User: The target is a DUF4878 domain-containing protein from Sebaldella.

Target sequence: MKKFFLVPLLLIYINCSSAAVNYTTENKALLGETIAELRQTAVNNQYEELEKYFLPTFKNNIVLKYLKQYDLSKVNIIVSEPSFERNGRAKNVMILNYASESMYFNITWKFVEDEWKIQNVAERK

Starting minibinder: MSFVEKVLEYVRKYASGPEERREDGKYVIEFRDRDGDEPVELYLDEDNKRVFIRFEDQTFDIEFDD

Here is the predicted structure of the unmutated complex.
């Protein structure tokens, strides 16, 4: 194979790796449905069922461990409207109200295999 | 099984080839998180069976009872 032939293949490979994600109306609505299901799962204290809404990273499993310390049925979860990005991600804010305290989280969602999963949870200080 | 070995077993569920060192008398485990590719550092408090966890922009301090 000639060297010039390899260069075009590499460029195609790179472009495919960075391809933008286009969302249908149904895929956007699916995030809203996913968030609603997550809220319901949380308020029912179904901690093991919460795992399916998270990408299986070390960080996310630490977050899941942290959540088991709380009675989530006593948490009021307020969610912002998601904003959709062309890179297969969406972002929203979740506010967890527990007793007299509120915690604000920036949530990054990733569209993977026709599902929305949490990629990152970062506490807003 | 030692505390360090228990923590390493847990880490290996999410990352291959964690690096281990001692730093100022503390046992440190370092790896890259799966799917996030985020660097993670664990500082083990063997006496209290606790782990201080540092991610790029946040930290956790947990009791490790696994």

All structures and effects on binding here come from computation rather than experiment. What does the first step, Y14E/R34M in the binder, do?

Advisor: It is predicted to weaken binding greatly. In the binder's helix, Tyr14 lies against target Thr57, Phe58 and Asn61, hydrogen-bonding to the last, while loop residue Arg34 only grazes the target. Trading a ring for a charge may be the main cost, but the variant has no reliable pose to confirm this.

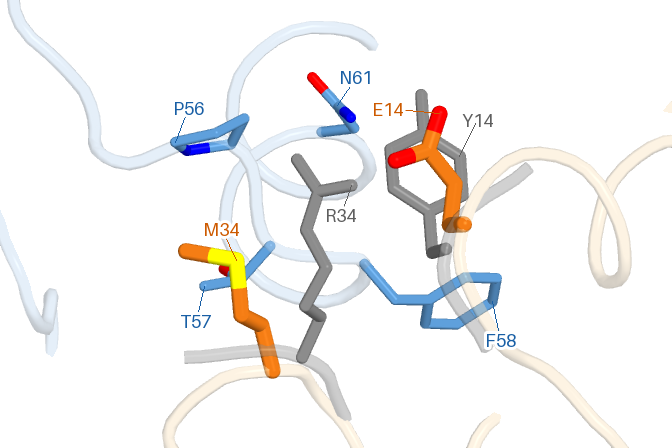
Y14E/R34M overlaid on the earlier pose near target Pro56, Thr57, Phe58 and Asn61, with old side chains gray, new ones orange and target residues blue. Each close-up shows one of several predicted models, with close polar atoms joined by dashes; some don't hold up in repeat predictions, and the text doesn't count them.

User: What about F31V/I53M?

Advisor: The modelled interaction gets much weaker, and the binder's placement becomes uncertain. Both original strand residues touch target Phe58, and Ile53 also meets target Ile62. A smaller valine and a longer methionine probably fit this hydrophobic patch poorly together.

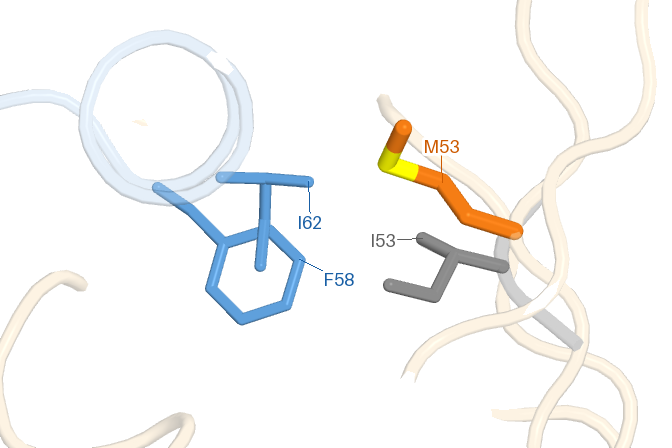
I53M beside target Phe58 and Ile62.

User: And V11S/L42I?

Advisor: This variant is far less likely to bind, by the model. The binder's helical Val11 skims target Phe58, and Leu42 on strand 3 presses against it. No convincing pose emerges, but added polarity and shifted branching could distort the pocket for that ring.

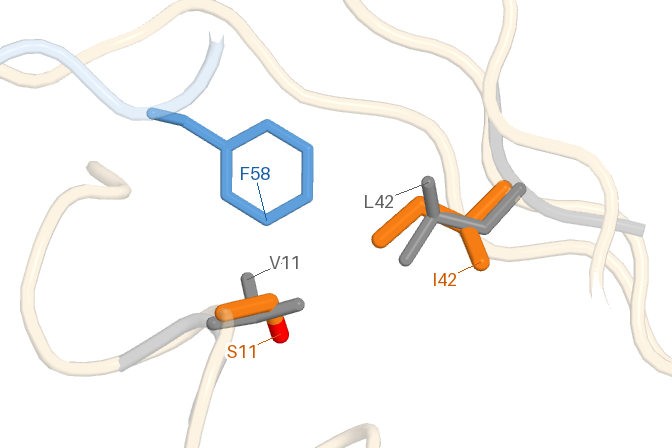
V11S/L42I on the earlier pose, around target Phe58.

User: How does F31Y/F60Y fare?

Advisor: It is predicted to destabilize the complex severely. Binder Phe31 contacts target Phe58, while Phe60 on strand 5 covers target Ile62 and Tyr66. The added hydroxyls may be costly to bury, though the new contacts cannot be determined.

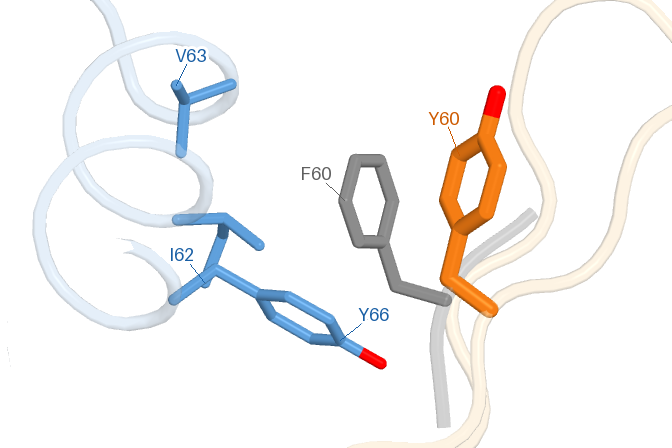
F60Y on the earlier pose, with target Ile62, Val63 and Tyr66.

User: What happens with D57G/Q58L?

Advisor: Predicted binding weakens sharply, leaving no dependable pose. The binder's loop residue Asp57 forms a salt bridge with target Lys59, which neighboring Gln58 also touches. Neither glycine nor leucine offers that lysine a polar side chain, a plausible reason for the drop.

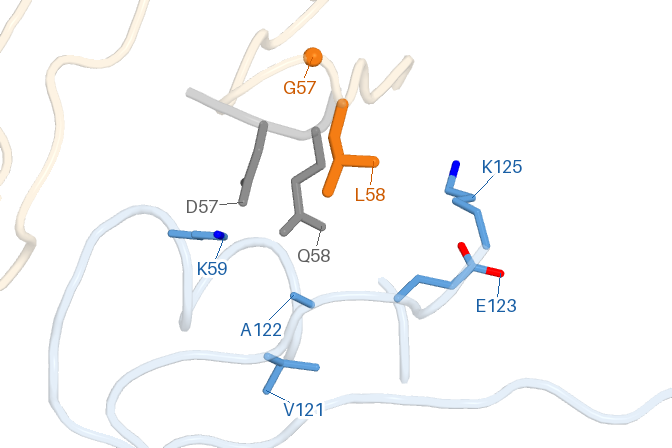
D57G/Q58L on the earlier pose, near target Lys59, Ala122 and Glu123.

User: And F60N/D61Y?

Advisor: The modelled interaction gets weaker. Binder Asn60 gives up the phenylalanine's hold on target Ile62 and Tyr66. Tyr61 finds no lasting partner, whereas the aspartate brushed target Tyr66, and binder Tyr10 and Asp33 lose contacts too. The missing hydrophobic cover seems the likelier cause.

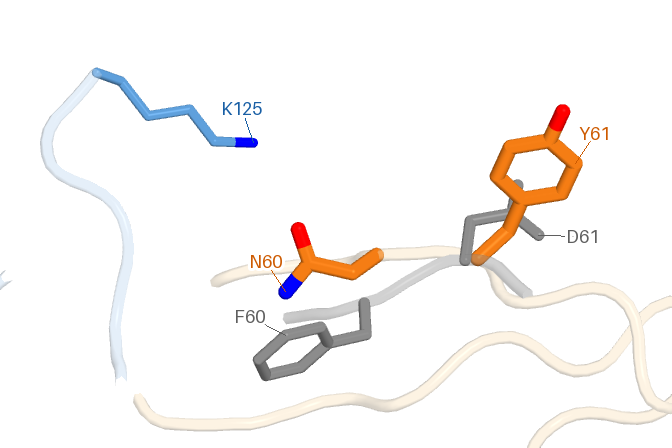
F60N/D61Y near target Lys125, with the old binder laid onto the new pose.

User: What does F31Y/D61R do?

Advisor: By the model, binding becomes far less likely, with no settled arrangement. Binder position 31 again gains a hydroxyl beside target Phe58, while peripheral position 61 reverses charge. Suspicion falls on the recurring F31Y, although neither step isolates it.

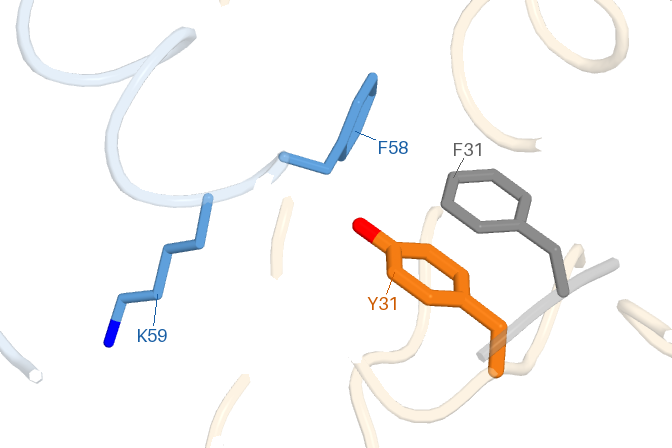
F31Y beside target Phe58 and Lys59.

User: How about Y14L/Q58N?

Advisor: This pair is predicted to weaken binding greatly. Leucine cannot reproduce binder Tyr14's hydrogen bond to target Asn61, and asparagine shortens the side chain touching target Lys59. Without a trustworthy pose, either explanation is tentative.

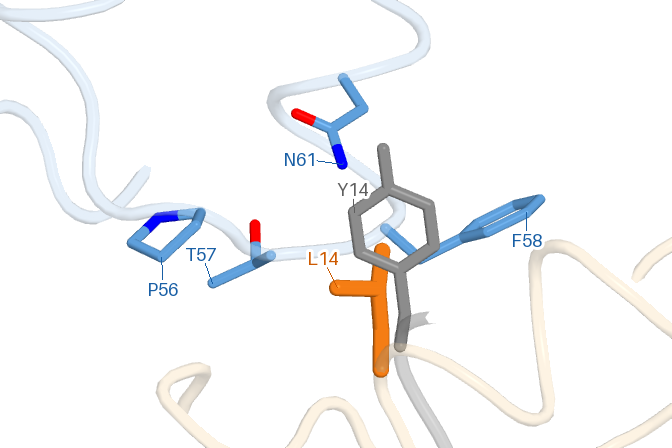
Y14L among target Pro56, Thr57, Phe58 and Asn61.

User: And I53R/F55M?

Advisor: The complex is predicted to be far less stable, and its geometry is unresolved. On binder strand 4, Ile53 meets target Phe58 and Ile62, and Phe55 meets target Phe58 and Lys59. Putting a charge into this greasy cluster while removing a ring probably disrupts it. The starting design remains the incumbent.

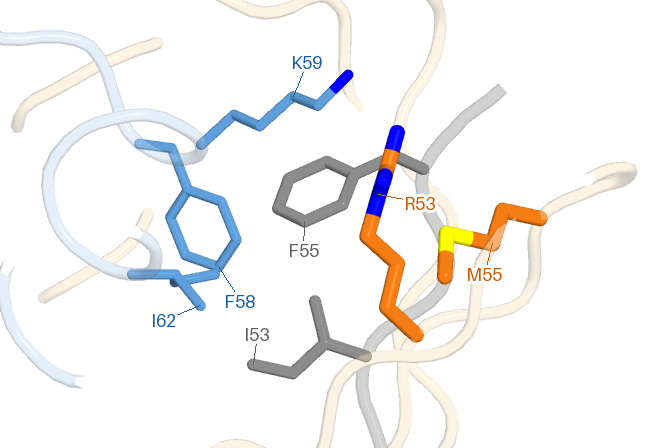
I53R/F55M facing target Phe58, Lys59 and Ile62.

User: What comes of E38Y/I53A?

Advisor: It is predicted to strengthen binding greatly and becomes the incumbent. On binder strand 3, Glu38's salt bridge with target Lys59 gives way to a tyrosine that rests against that lysine and hydrogen-bonds to its backbone and to target Thr57. Binder Ala53 scarcely reaches target Phe58 and leaves target Ile62. Elsewhere some packing is lost, but binder Asp35 and Asp37 gain polar links to target Gln119 and Arg89, respectively. The tyrosine's bonds may help, or alanine may let the surfaces settle differently.

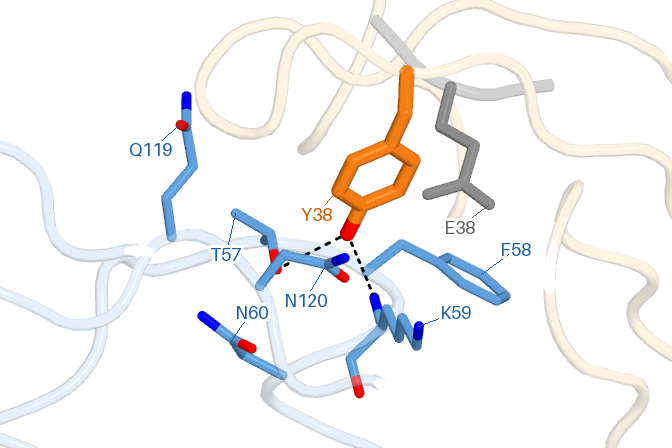
E38Y near target Thr57, Phe58 and Lys59.

User: From there, what does Y38Q/Q58S do?

Advisor: The modelled interaction gets stronger, so both substitutions carry forward. Binder Gln38 exchanges the tyrosine's contacts for a hydrogen bond to target Asn120. Ser58 keeps the glutamine's hydrogen bond to target Lys59 but no longer touches target Ala122. Binder Tyr10 gains a bond to target Asn61, and Asp33 one to the backbone of target Lys59. A ring at position 38 thus appears dispensable.

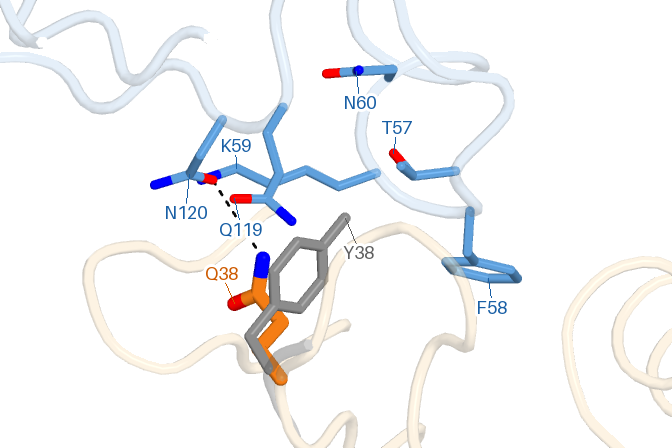
Y38Q near target Thr57, Lys59 and Asn120.

User: What about D57L/D61M?

Advisor: This step is predicted to destabilize the complex. Binder Asp57 pairs with target Lys59, hydrogen-bonds to Asn120 and touches Ala122; leucine sustains none of this. Binder Met61 preserves a backbone hydrogen bond to target Tyr66, so losing the carboxylate at 57 is the more plausible cause.

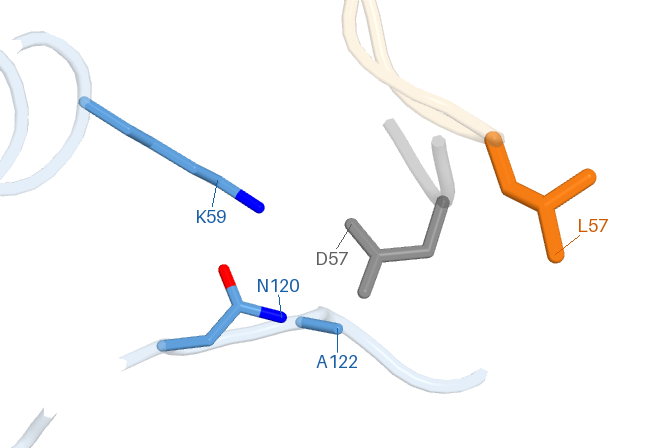
D57L with target Lys59, Asn120 and Ala122.

User: And D33E/E63P?

Advisor: The variant is more likely to bind, by the model, and takes over as incumbent. On binder strand 2, Glu33 still touches target Phe58 and bonds to its backbone, but drops the aspartate's contacts with target Thr57 and Lys59. On strand 5, Pro63 leans on target Gln69, where glutamate had no stable partner. Binder Arg50 also bonds to that glutamine, and Asp57 pairs backbone to backbone with target Glu123, although a few other contacts disappear. Proline may steady the strand's end, but its contribution is not isolated.

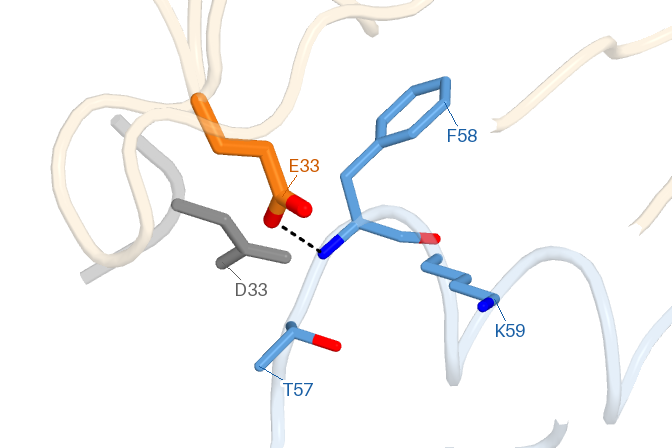
D33E beside target Thr57, Phe58 and Lys59.

User: How does V11I/I62V compare?

Advisor: Predicted binding is much weaker. Binder Ile11 touches target Phe58, as valine did. Binder position 62, previously spanning target Ile62, Lys65 and Tyr66, now meets target Phe58 and Ile62, and hydrogen bonds to target Gln69 and Glu123 vanish elsewhere. This suggests that the binder shifts to a poorer seat.

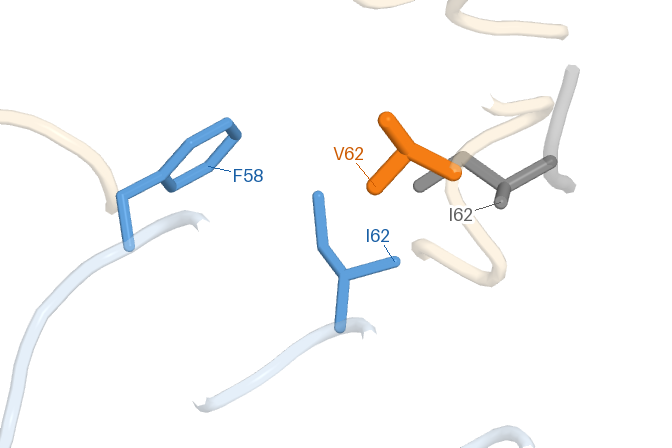
I62V near target Phe58 and Ile62, with the old binder laid onto the new pose.

User: What about T59V/I62V?

Advisor: The modelled interaction is essentially unchanged, and the incumbent stays. Here binder Val62 retains the isoleucine's contacts with target Ile62, Lys65 and Tyr66. On the same strand, Val59 loses threonine's backbone hydrogen bond to target Glu123, perhaps offset by binder Tyr10 bonding to target Asn61. Valine at 62 can apparently be tolerated.

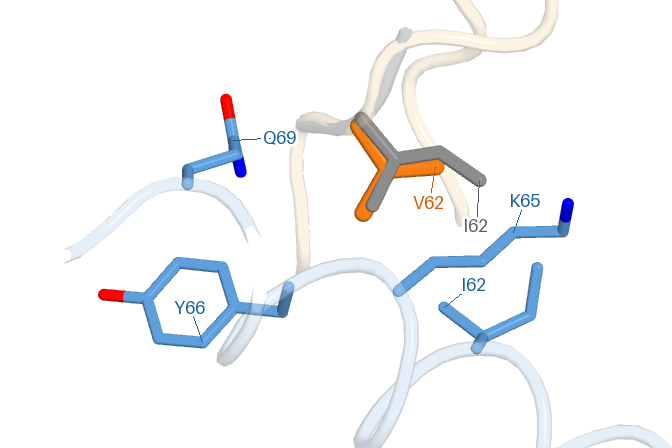
I62V against target Ile62, Lys65, Tyr66 and Gln69.

User: And P39N/I62V?

Advisor: It is predicted to destabilize the complex greatly. Binder Val62 keeps only target Ile62, and bonds to target Gln69 and Glu123 are lost elsewhere. Neither proline nor asparagine at binder position 39 has a persistent target contact, so direct contacts do not explain why this pairing differs. Proline may help shape strand 3.

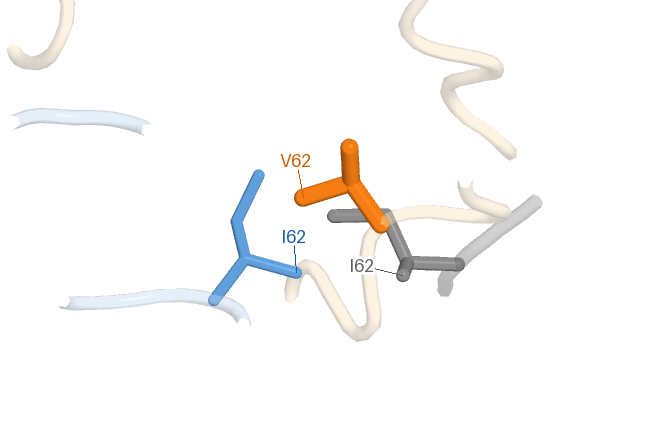
I62V beside target Ile62, with the old binder laid onto the new pose.

User: Which design comes out best, and what does this target want?

Advisor: The best carries D33E/E38Q/I53A/Q58S/E63P and is predicted to bind far more strongly than the start.

Its sequence: MSFVEKVLEYVRKYASGPEERREDGKYVIEFRERDGDQPVELYLDEDNKRVFARFEDSTFDIPFDD

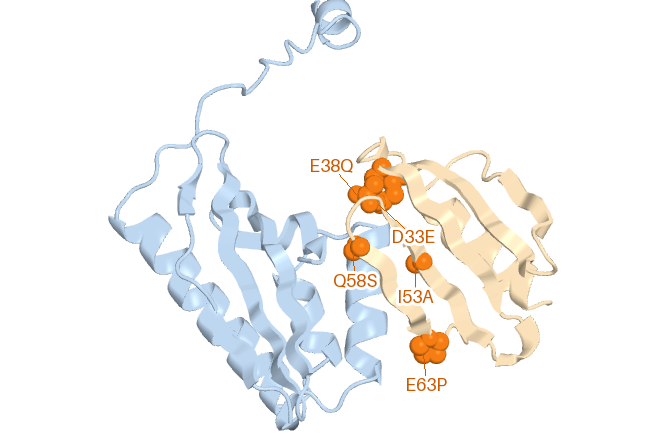
The whole final complex, target pale blue and binder pale orange, with side chains that differ from the start as orange spheres.

The predictions favor a hydrophobic pocket around target Phe58, lined by binder Tyr10, Val11, Tyr14, Phe31, Val40, Leu42 and Phe55, with room for a small alanine at 53. Binder Phe60 and Ile62 extend the nonpolar cover along the target helix bearing Ile62 and Tyr66, while Pro63 and Arg50 meet target Gln69.

At the rim, they favor polar binder side chains: Asp57 and Ser58 for target Lys59, and Glu33 for the backbone of target Phe58. Glutamine suits position 38, though its bond to target Asn120 does not persist in the final model. The binder's backbone at 57 and 59 also engages target Glu123.

Because substitutions come in pairs, single-residue lessons are inferences. Still, the predictions argue against removing the binder's rings at 14, 31, 55 or 60, adding hydroxyls or charge inside the pocket, or giving up the acid at 57. They also favor keeping Pro39 and Ile62 in the binder, since valine at 62 holds up only in the variant where it still reaches target Lys65 and Tyr66.